Student: The target is a GYD domain-containing protein: MTTYIMLANWTDKGVHAVKDSPRRLDAAKKALKDMDGEFKSFFLTMGQYDIVAVYEAPDDAVAARFNLQLGMMGNIRTRTLKAFPEAAYREIINSLG

The starting antibody Fv is: VH: QVQLVQSGAEVKKPGSSVKVSCKASGYITSVSRMNWVRQAPGQGLEWMGWIRFGDNKKYYNPKFKGRVTITADKSTSTAYMELSSLRSEDTAVYYCARTPAFSGMAYWGQGTTVTVSS VL: DIVMTQSPDSLAVSLGERATINCRSSQSLLDDKGNNRLEWYQQKPGQPPKLLIYKASTRESGVPDRFSGSGSGTDFTLTISSLQAEDVAVYYCFHAVQNPHTFGGGTKVEIK

This is the structural model for those sequences.
Amino acid sequence: MTTYIMLANWTDKGVHAVKDSPRRLDAAKKALKDMDGEFKSFFLTMGQYDIVAVYEAPDDAVAARFNLQLGMMGNIRTRTLKAFPEAAYREIINSLG
Amino acid sequence: QVQLVQSGAEVKKPGSSVKVSCKASGYITSVSRMNWVRQAPGQGLEWMGWIRFGDNKKYYNPKFKGRVTITADKSTSTAYMELSSLRSEDTAVYYCARTPAFSGMAYWGQGTTVTVSS
Amino acid sequence: DIVMTQSPDSLAVSLGERATINCRSSQSLLDDKGNNRLEWYQQKPGQPPKLLIYKASTRESGVPDRFSGSGSGTDFTLTISSLQAEDVAVYYCFHAVQNPHTFGGGTKVEIK
């Protein structure tokens, strides 16, 4: 499993119907689960981004497919970071000669 | 949306083999697992084994090991279960069921009735 | 093999009343991540099984709130808080902690 950090903003459409946001999140959770992924954390945020979430997916192609499916709905625009949890981070640093 | 469509009902003679197919729609990843579960008339559910689509890793219930072969074709998103040396007690409905990585058997095929009679 | 024992074998409950189904495993169902790998399935006549609960207490998407799972280790319970007519079915517990995976014997729930 690979970890991803999702940084999202509502589009004009998405914020206009923001009361639907919890139902849209539940649908996103189901869509990700159907692709063998899972949300690990979700935050409503203040500042540069409206939503920050952490999720796992099998690989980059699944993550890309998930992000495109979310974008096609027209409610959010995402930026995605591929993330290395602490154990993987330590392995990467340890591999430096 | 994930849907599982199984092959049609079969009538077989003792000693023969049957091969049931299960075609998955929707997006199937390399870590997706397909289970096979059977149910004899009036009886409970019995887990037969599973296959992982990406690497074809397999686990069989020892009760069926040696008679059951589970395979998958990733290009067609189809899993197969073949049961050999059929006996009358193998008469059952055979289900395929997909397990997402973080869930149970969330998606089930419609079932395939296999009748073994002389 | 882990033996899954359900009780009762059958249960008659009045509409709107609570139904309680028990499942006991011969070994702990905790995995190395601390999850109880116990699942509950509902099966209506002539239909495939339907996933209700996984990880002992997590409700599958689309399953009504009246269904809840509880318990840990070796003792688990499925509760239907207010039985509806459409809840008449056979209920199975199932473990996925080790191979082989096994089902309980089933509990038939009927309207009293």

Where do they meet?

Tutor: Around target residues Lys33 to Glu38, where a helix runs through a loop into a strand, and nearby Met1, Glu56, Pro58, Val62 and Arg65. The antibody mainly uses CDR-H1 and CDR-H3. Its residues are marked HC or LC for heavy or light chain, numbered sequentially along each; unmarked residues are the target's. Every structure and binding outcome here is computed rather than measured.

Student: The first variant combines HC Met34Ile, HC Ala101Val and LC Gln98Lys. Only HC Ala101, in CDR-H3, has steady contact, touching Asp36 and hydrogen-bonding to it through the backbone. How is binding affected?

Tutor: Positively, in the prediction, so this becomes the template, the best design so far. HC Val101 keeps both interactions and reaches Met1, while the other two stay off the target. Nearby, HC Tyr107 gains a hydrogen bond to Lys30 and HC Ser103 loses one to Lys33. Extra nonpolar contact may help, but no substitution can be credited alone.

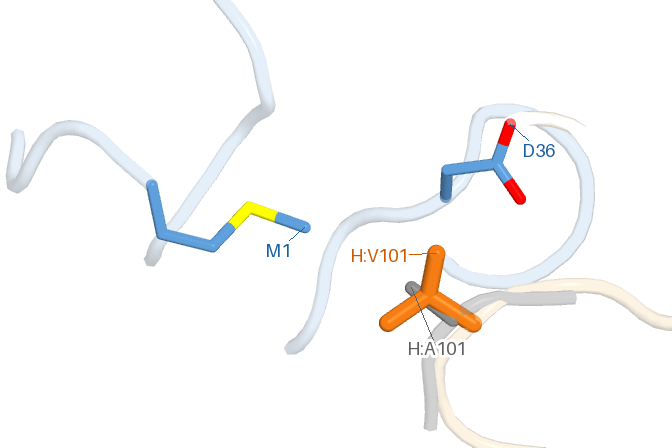
HC Ala101Val beside Met1 and Asp36, with the old side chain gray, the new one orange and target residues blue. Dashes in these pictures mark polar contacts in a single prediction; the text goes by what most predictions agree on, which may be fewer bonds.

Student: LC Glu60, in CDR-L2, has no steady contact in this template. Would LC Glu60Asp be preferred?

Tutor: No; neither is predicted to bind better. The shorter acid makes no steady contact either, so the template stays.

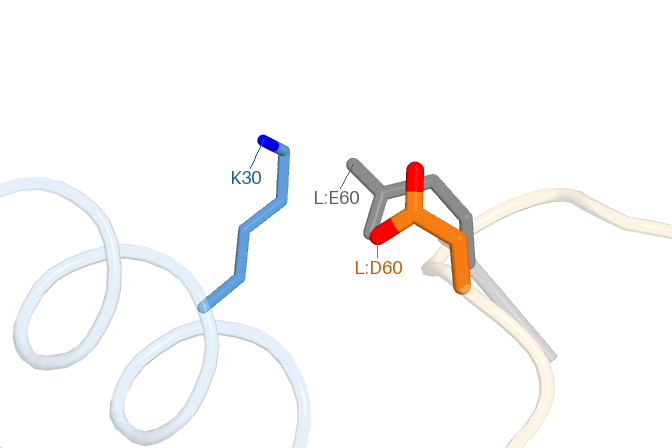
LC Glu60Asp near Lys30.

Student: HC Thr29, in CDR-H1, rests against Met35, Asp36 and Val62 and hydrogen-bonds to Asp36. Would HC Thr29Ser be an upgrade?

Tutor: No, a predicted downgrade. Serine keeps its hold on Asp36 but loses Met35 and Val62, probably because it lacks threonine's methyl group. The salt bridge from LC Lys55 to Glu38 also disappears.

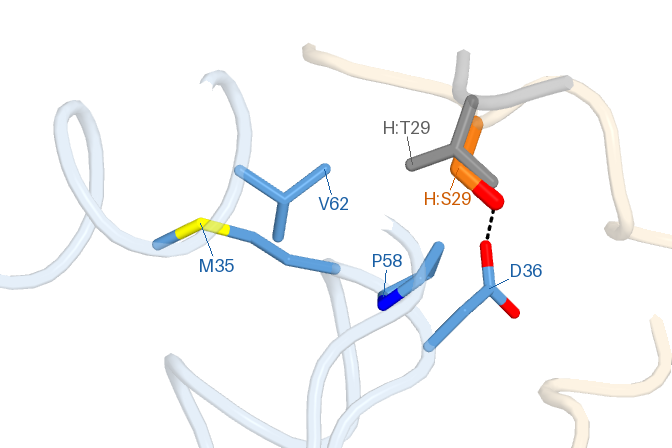
HC Thr29Ser with Met35, Asp36, Pro58 and Val62.

Student: What does HC Thr29Ser do together with HC Ser103Gly and LC Asp32Ser? HC Ser103 touches Lys33, and LC Asp32 has no steady partner.

Tutor: It greatly weakens predicted binding, and no reliable pose emerges. The drop exceeds that from HC Thr29Ser alone, so the additions probably contribute, though their effects cannot be separated.

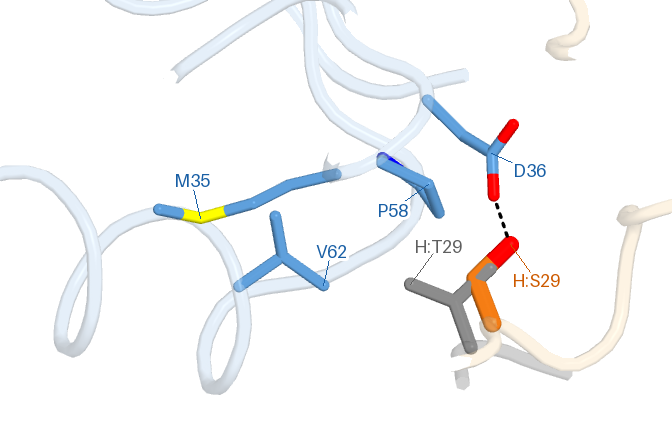
HC Thr29Ser, one of this variant's substitutions, with Met35, Asp36, Pro58 and Val62.

Student: HC Thr99, in CDR-H3, only grazes Asp36. Describe how HC Thr99Arg compares with the template.

Tutor: It is predicted to bind more tightly and becomes the template. Arginine also just brushes Asp36, so the contacts don't explain the gain. Positive charge near an acidic patch might help.

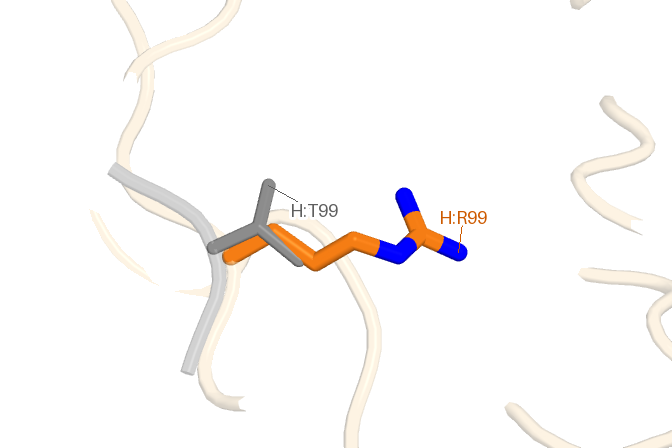
HC Thr99Arg, with no target residue close enough to draw.

Student: HC Ser103 still lies against Lys33. How is binding affected by HC Ser103Asn?

Tutor: Negatively, by the prediction. Asparagine makes no steady target contact, perhaps because the larger amide fits poorly beside the lysine. Serine stays.

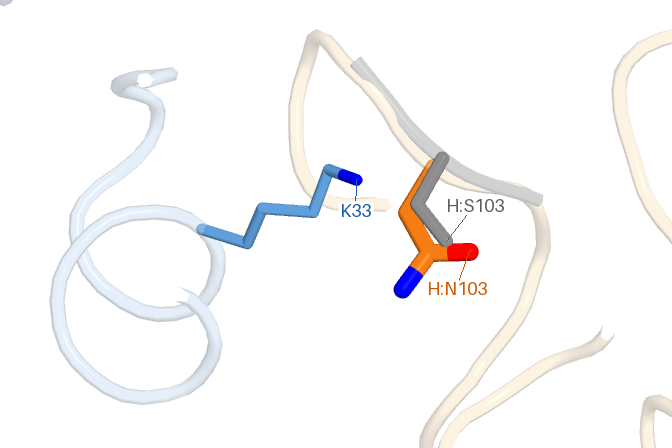
HC Ser103Asn beside Lys33.

Student: HC Arg98 forms a salt bridge with Asp36 and hydrogen-bonds to the Asp34 backbone. HC Val101 contacts Met1 and Asp36, and HC Phe102 covers Met1 and Asp36 through Glu38. Would a variant with HC Arg98Gln, HC Val101Ile and HC Phe102Leu be preferred?

Tutor: No, the template is predicted to bind far better, and the variant has no dependable pose. Removing a charge partner for Asp36 and an aromatic ring could both be costly, but the blame cannot be divided.

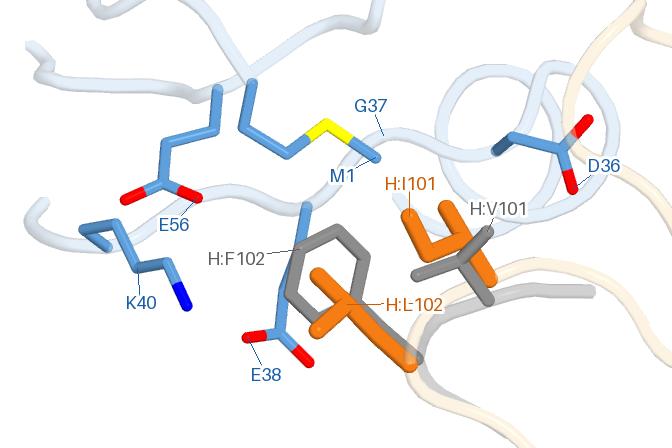
HC Phe102Leu and HC Val101Ile laid onto the template's pose, with Met1, Asp36, Gly37, Glu38, Lys40 and Glu56.

Student: HC Pro100, also in CDR-H3, touches Lys33. Suppose it is swapped through HC Pro100Leu. Is that an upgrade?

Tutor: Yes, a predicted upgrade, and the new template. Leucine lies against both Lys33 and Asp34. LC Ser61 now meets Lys30, while HC Thr29 stops packing against Asp36. Even charged residues have nonpolar carbons, and leucine plausibly covers more of them than proline does.

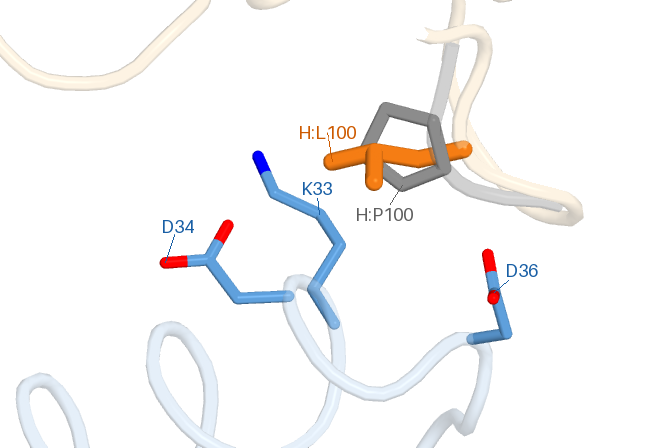
HC Pro100Leu with Lys33, Asp34 and Asp36.

Student: With LC Ser61 of CDR-L2 now against Lys30, what does LC Ser61Asn do?

Tutor: Nothing notable; predicted binding holds steady, and the template is kept. Asparagine still touches Lys30 and adds a hydrogen bond to Lys33. An exposed bond like this may merely replace one with water.

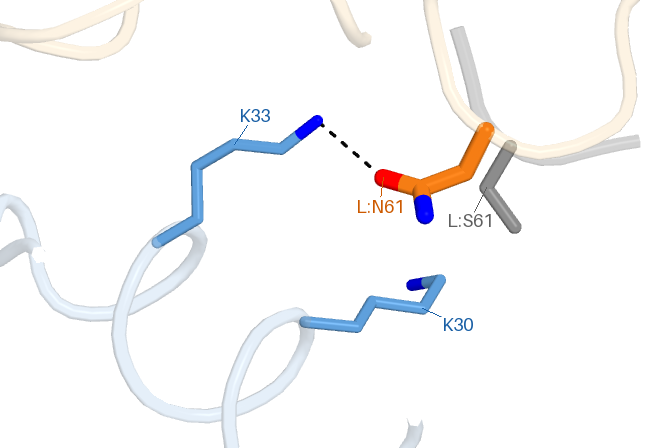
LC Ser61Asn with Lys30 and Lys33.

Student: HC Ser32, in CDR-H1, hydrogen-bonds to Asp36. Describe how HC Ser32Tyr compares.

Tutor: It is expected to bind about as well as the template, which stays. Tyrosine hardly reaches Asp36, and HC Tyr27 loses Met35 and Val62, but HC Ser30 gains a hydrogen bond to Asp59. The loop seems to trade one set of contacts for another.

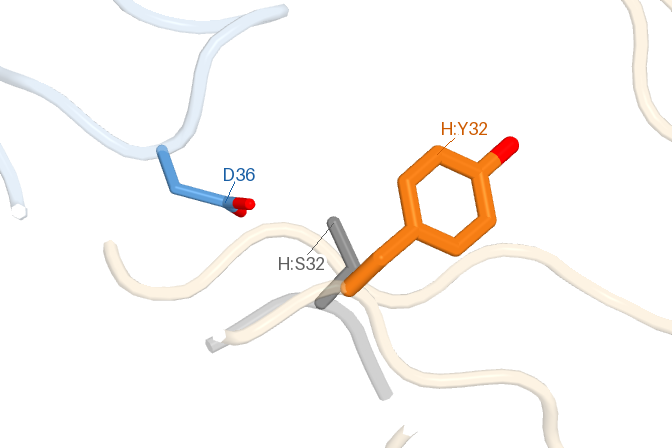
HC Ser32Tyr beside Asp36.

Student: And how is binding affected if that same hydrogen-bonding serine undergoes HC Ser32Glu?

Tutor: Very negatively, in the prediction, with no trustworthy pose. Tyrosine is tolerated despite its bulk and the missing bond, so the likelier problem is a negative charge next to Asp36.

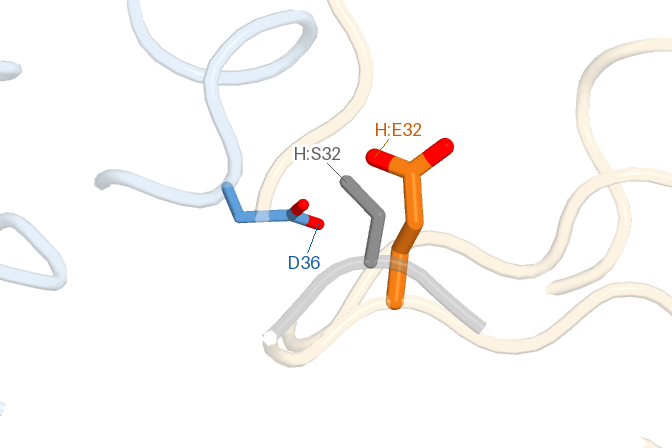
HC Ser32Glu beside Asp36.

Student: HC Val31 touches Asp36 and Pro58, HC Leu100 touches Lys33 and Asp34, and HC Tyr107 hydrogen-bonds to Lys30 and Asp34. Would HC Val31Ile, HC Leu100Phe and HC Tyr107Ser together be preferred?

Tutor: No, the template is far ahead in predicted binding. Isoleucine keeps valine's contacts, but phenylalanine retains only Asp34 and serine has no steady partner. LC Glu60 also loses a salt bridge to Lys33 present in this template. The loosened grip on the helix is a likely cause, though no single substitution is isolated.

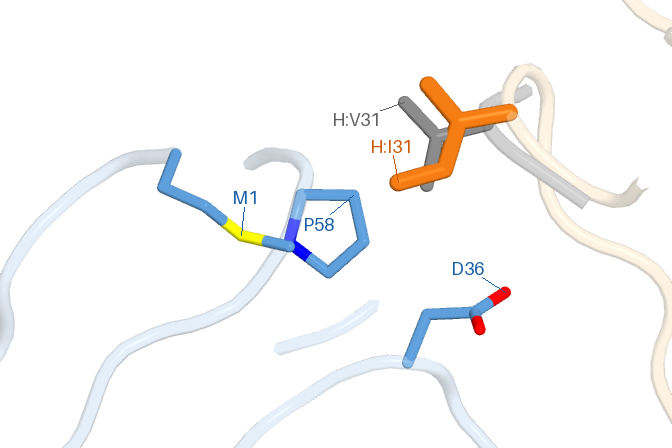
HC Val31Ile, one of this variant's substitutions, with Met1, Asp36 and Pro58.

Student: Suppose HC Thr29Val, HC Phe102Tyr and LC Ser61Gly come together. The threonine touches Met35 and Val62 and bonds to Asp36, the phenylalanine spans Met1, Asp36 through Glu38 and Glu56, and the serine touches Lys30. An upgrade?

Tutor: No, a large predicted downgrade. Valine keeps the nonpolar contacts and adds Pro58, but cannot hydrogen-bond to Asp36. Tyrosine keeps most ring contacts and bonds to Glu56, glycine loses Lys30, and HC Tyr27 loses Met35. The missing threonine hydroxyl is one suspect among several.

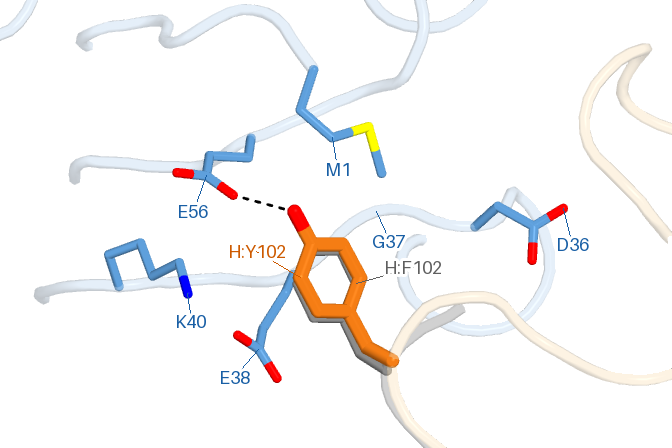
HC Phe102Tyr, one of this variant's substitutions, with Met1, Asp36, Gly37, Glu38, Lys40 and Glu56.

Student: What does HC Phe102Val alone do, given the ring's reach from Met1 to Glu56?

Tutor: It weakens predicted binding. Valine touches only Glu38, while HC Val101 loses Met1 and LC Ser61 loses Lys30. A small branched side chain apparently cannot replace a broad ring lying over Gly37.

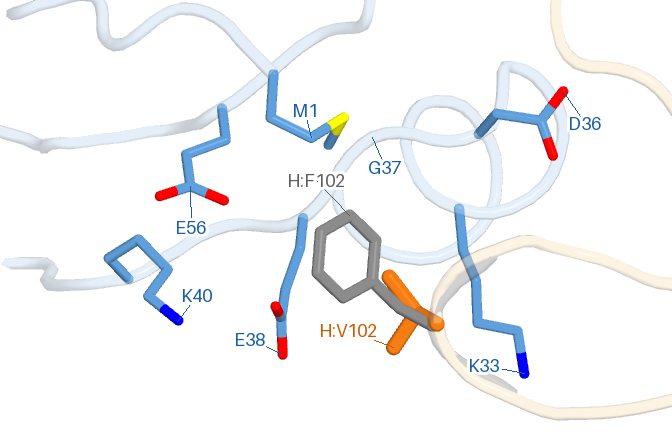
HC Phe102Val with Met1, Lys33, Asp36, Gly37, Glu38, Lys40 and Glu56.

Student: HC Leu100 sits against Lys33 and Asp34. Describe how HC Leu100Arg compares with the template.

Tutor: It is predicted to bind much more weakly. Arginine forms a salt bridge with Asp34, but also puts its positive charge close to Lys33. Repulsion probably outweighs the new pairing, whereas neutral leucine suits both neighbors.

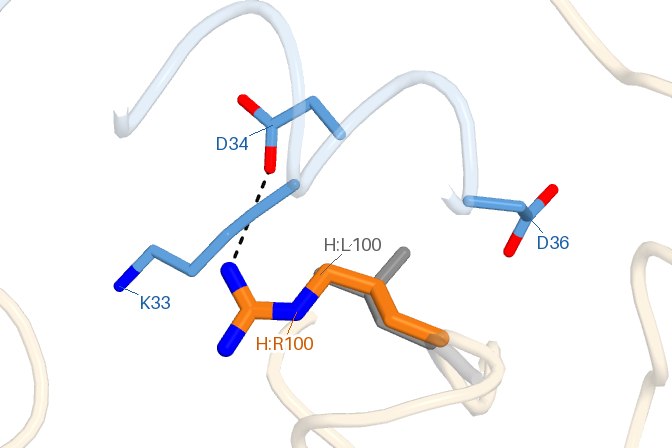
HC Leu100Arg with Lys33, Asp34 and Asp36.

Student: Which design is best overall?

Tutor: The one carrying HC Met34Ile, HC Thr99Arg, HC Pro100Leu, HC Ala101Val and LC Gln98Lys. It has a confidently modelled interface and is predicted to bind far better than the start.

Its sequence is: VH: QVQLVQSGAEVKKPGSSVKVSCKASGYITSVSRINWVRQAPGQGLEWMGWIRFGDNKKYYNPKFKGRVTITADKSTSTAYMELSSLRSEDTAVYYCARRLVFSGMAYWGQGTTVTVSS VL: DIVMTQSPDSLAVSLGERATINCRSSQSLLDDKGNNRLEWYQQKPGQPPKLLIYKASTRESGVPDRFSGSGSGTDFTLTISSLQAEDVAVYYCFHAVKNPHTFGGGTKVEIK

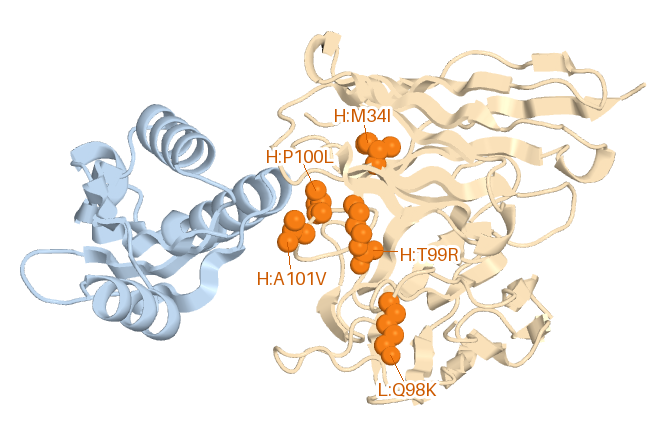
The final complex, with the target pale blue, the binder pale orange and side chains that differ from the start as orange spheres.

Student: What does this target want from a binder?

Tutor: The predictions favor surrounding Asp36 with positive charge and hydrogen-bond donors, supplied by HC Arg98, HC Thr29, HC Ser32 and the HC Val101 backbone. They also favor arginine at HC 99, for uncertain reasons, and a small serine at HC 103.

For packing, they favor leucine at HC 100 against Lys33 and Asp34, phenylalanine at HC 102 over Gly37, and threonine's methyl at HC 29 toward Met35 and Val62, alongside HC Tyr27. HC Tyr107 holds Lys30 and Asp34, while LC Glu60 and LC Lys55 pair with Lys33 and Glu38, though their individual worth is unsettled.

They argue against an acid at HC 32, a positive charge at HC 100, and shrinking HC 29 or HC 102. An added hydrogen bond or salt bridge is not enough by itself to improve predicted binding.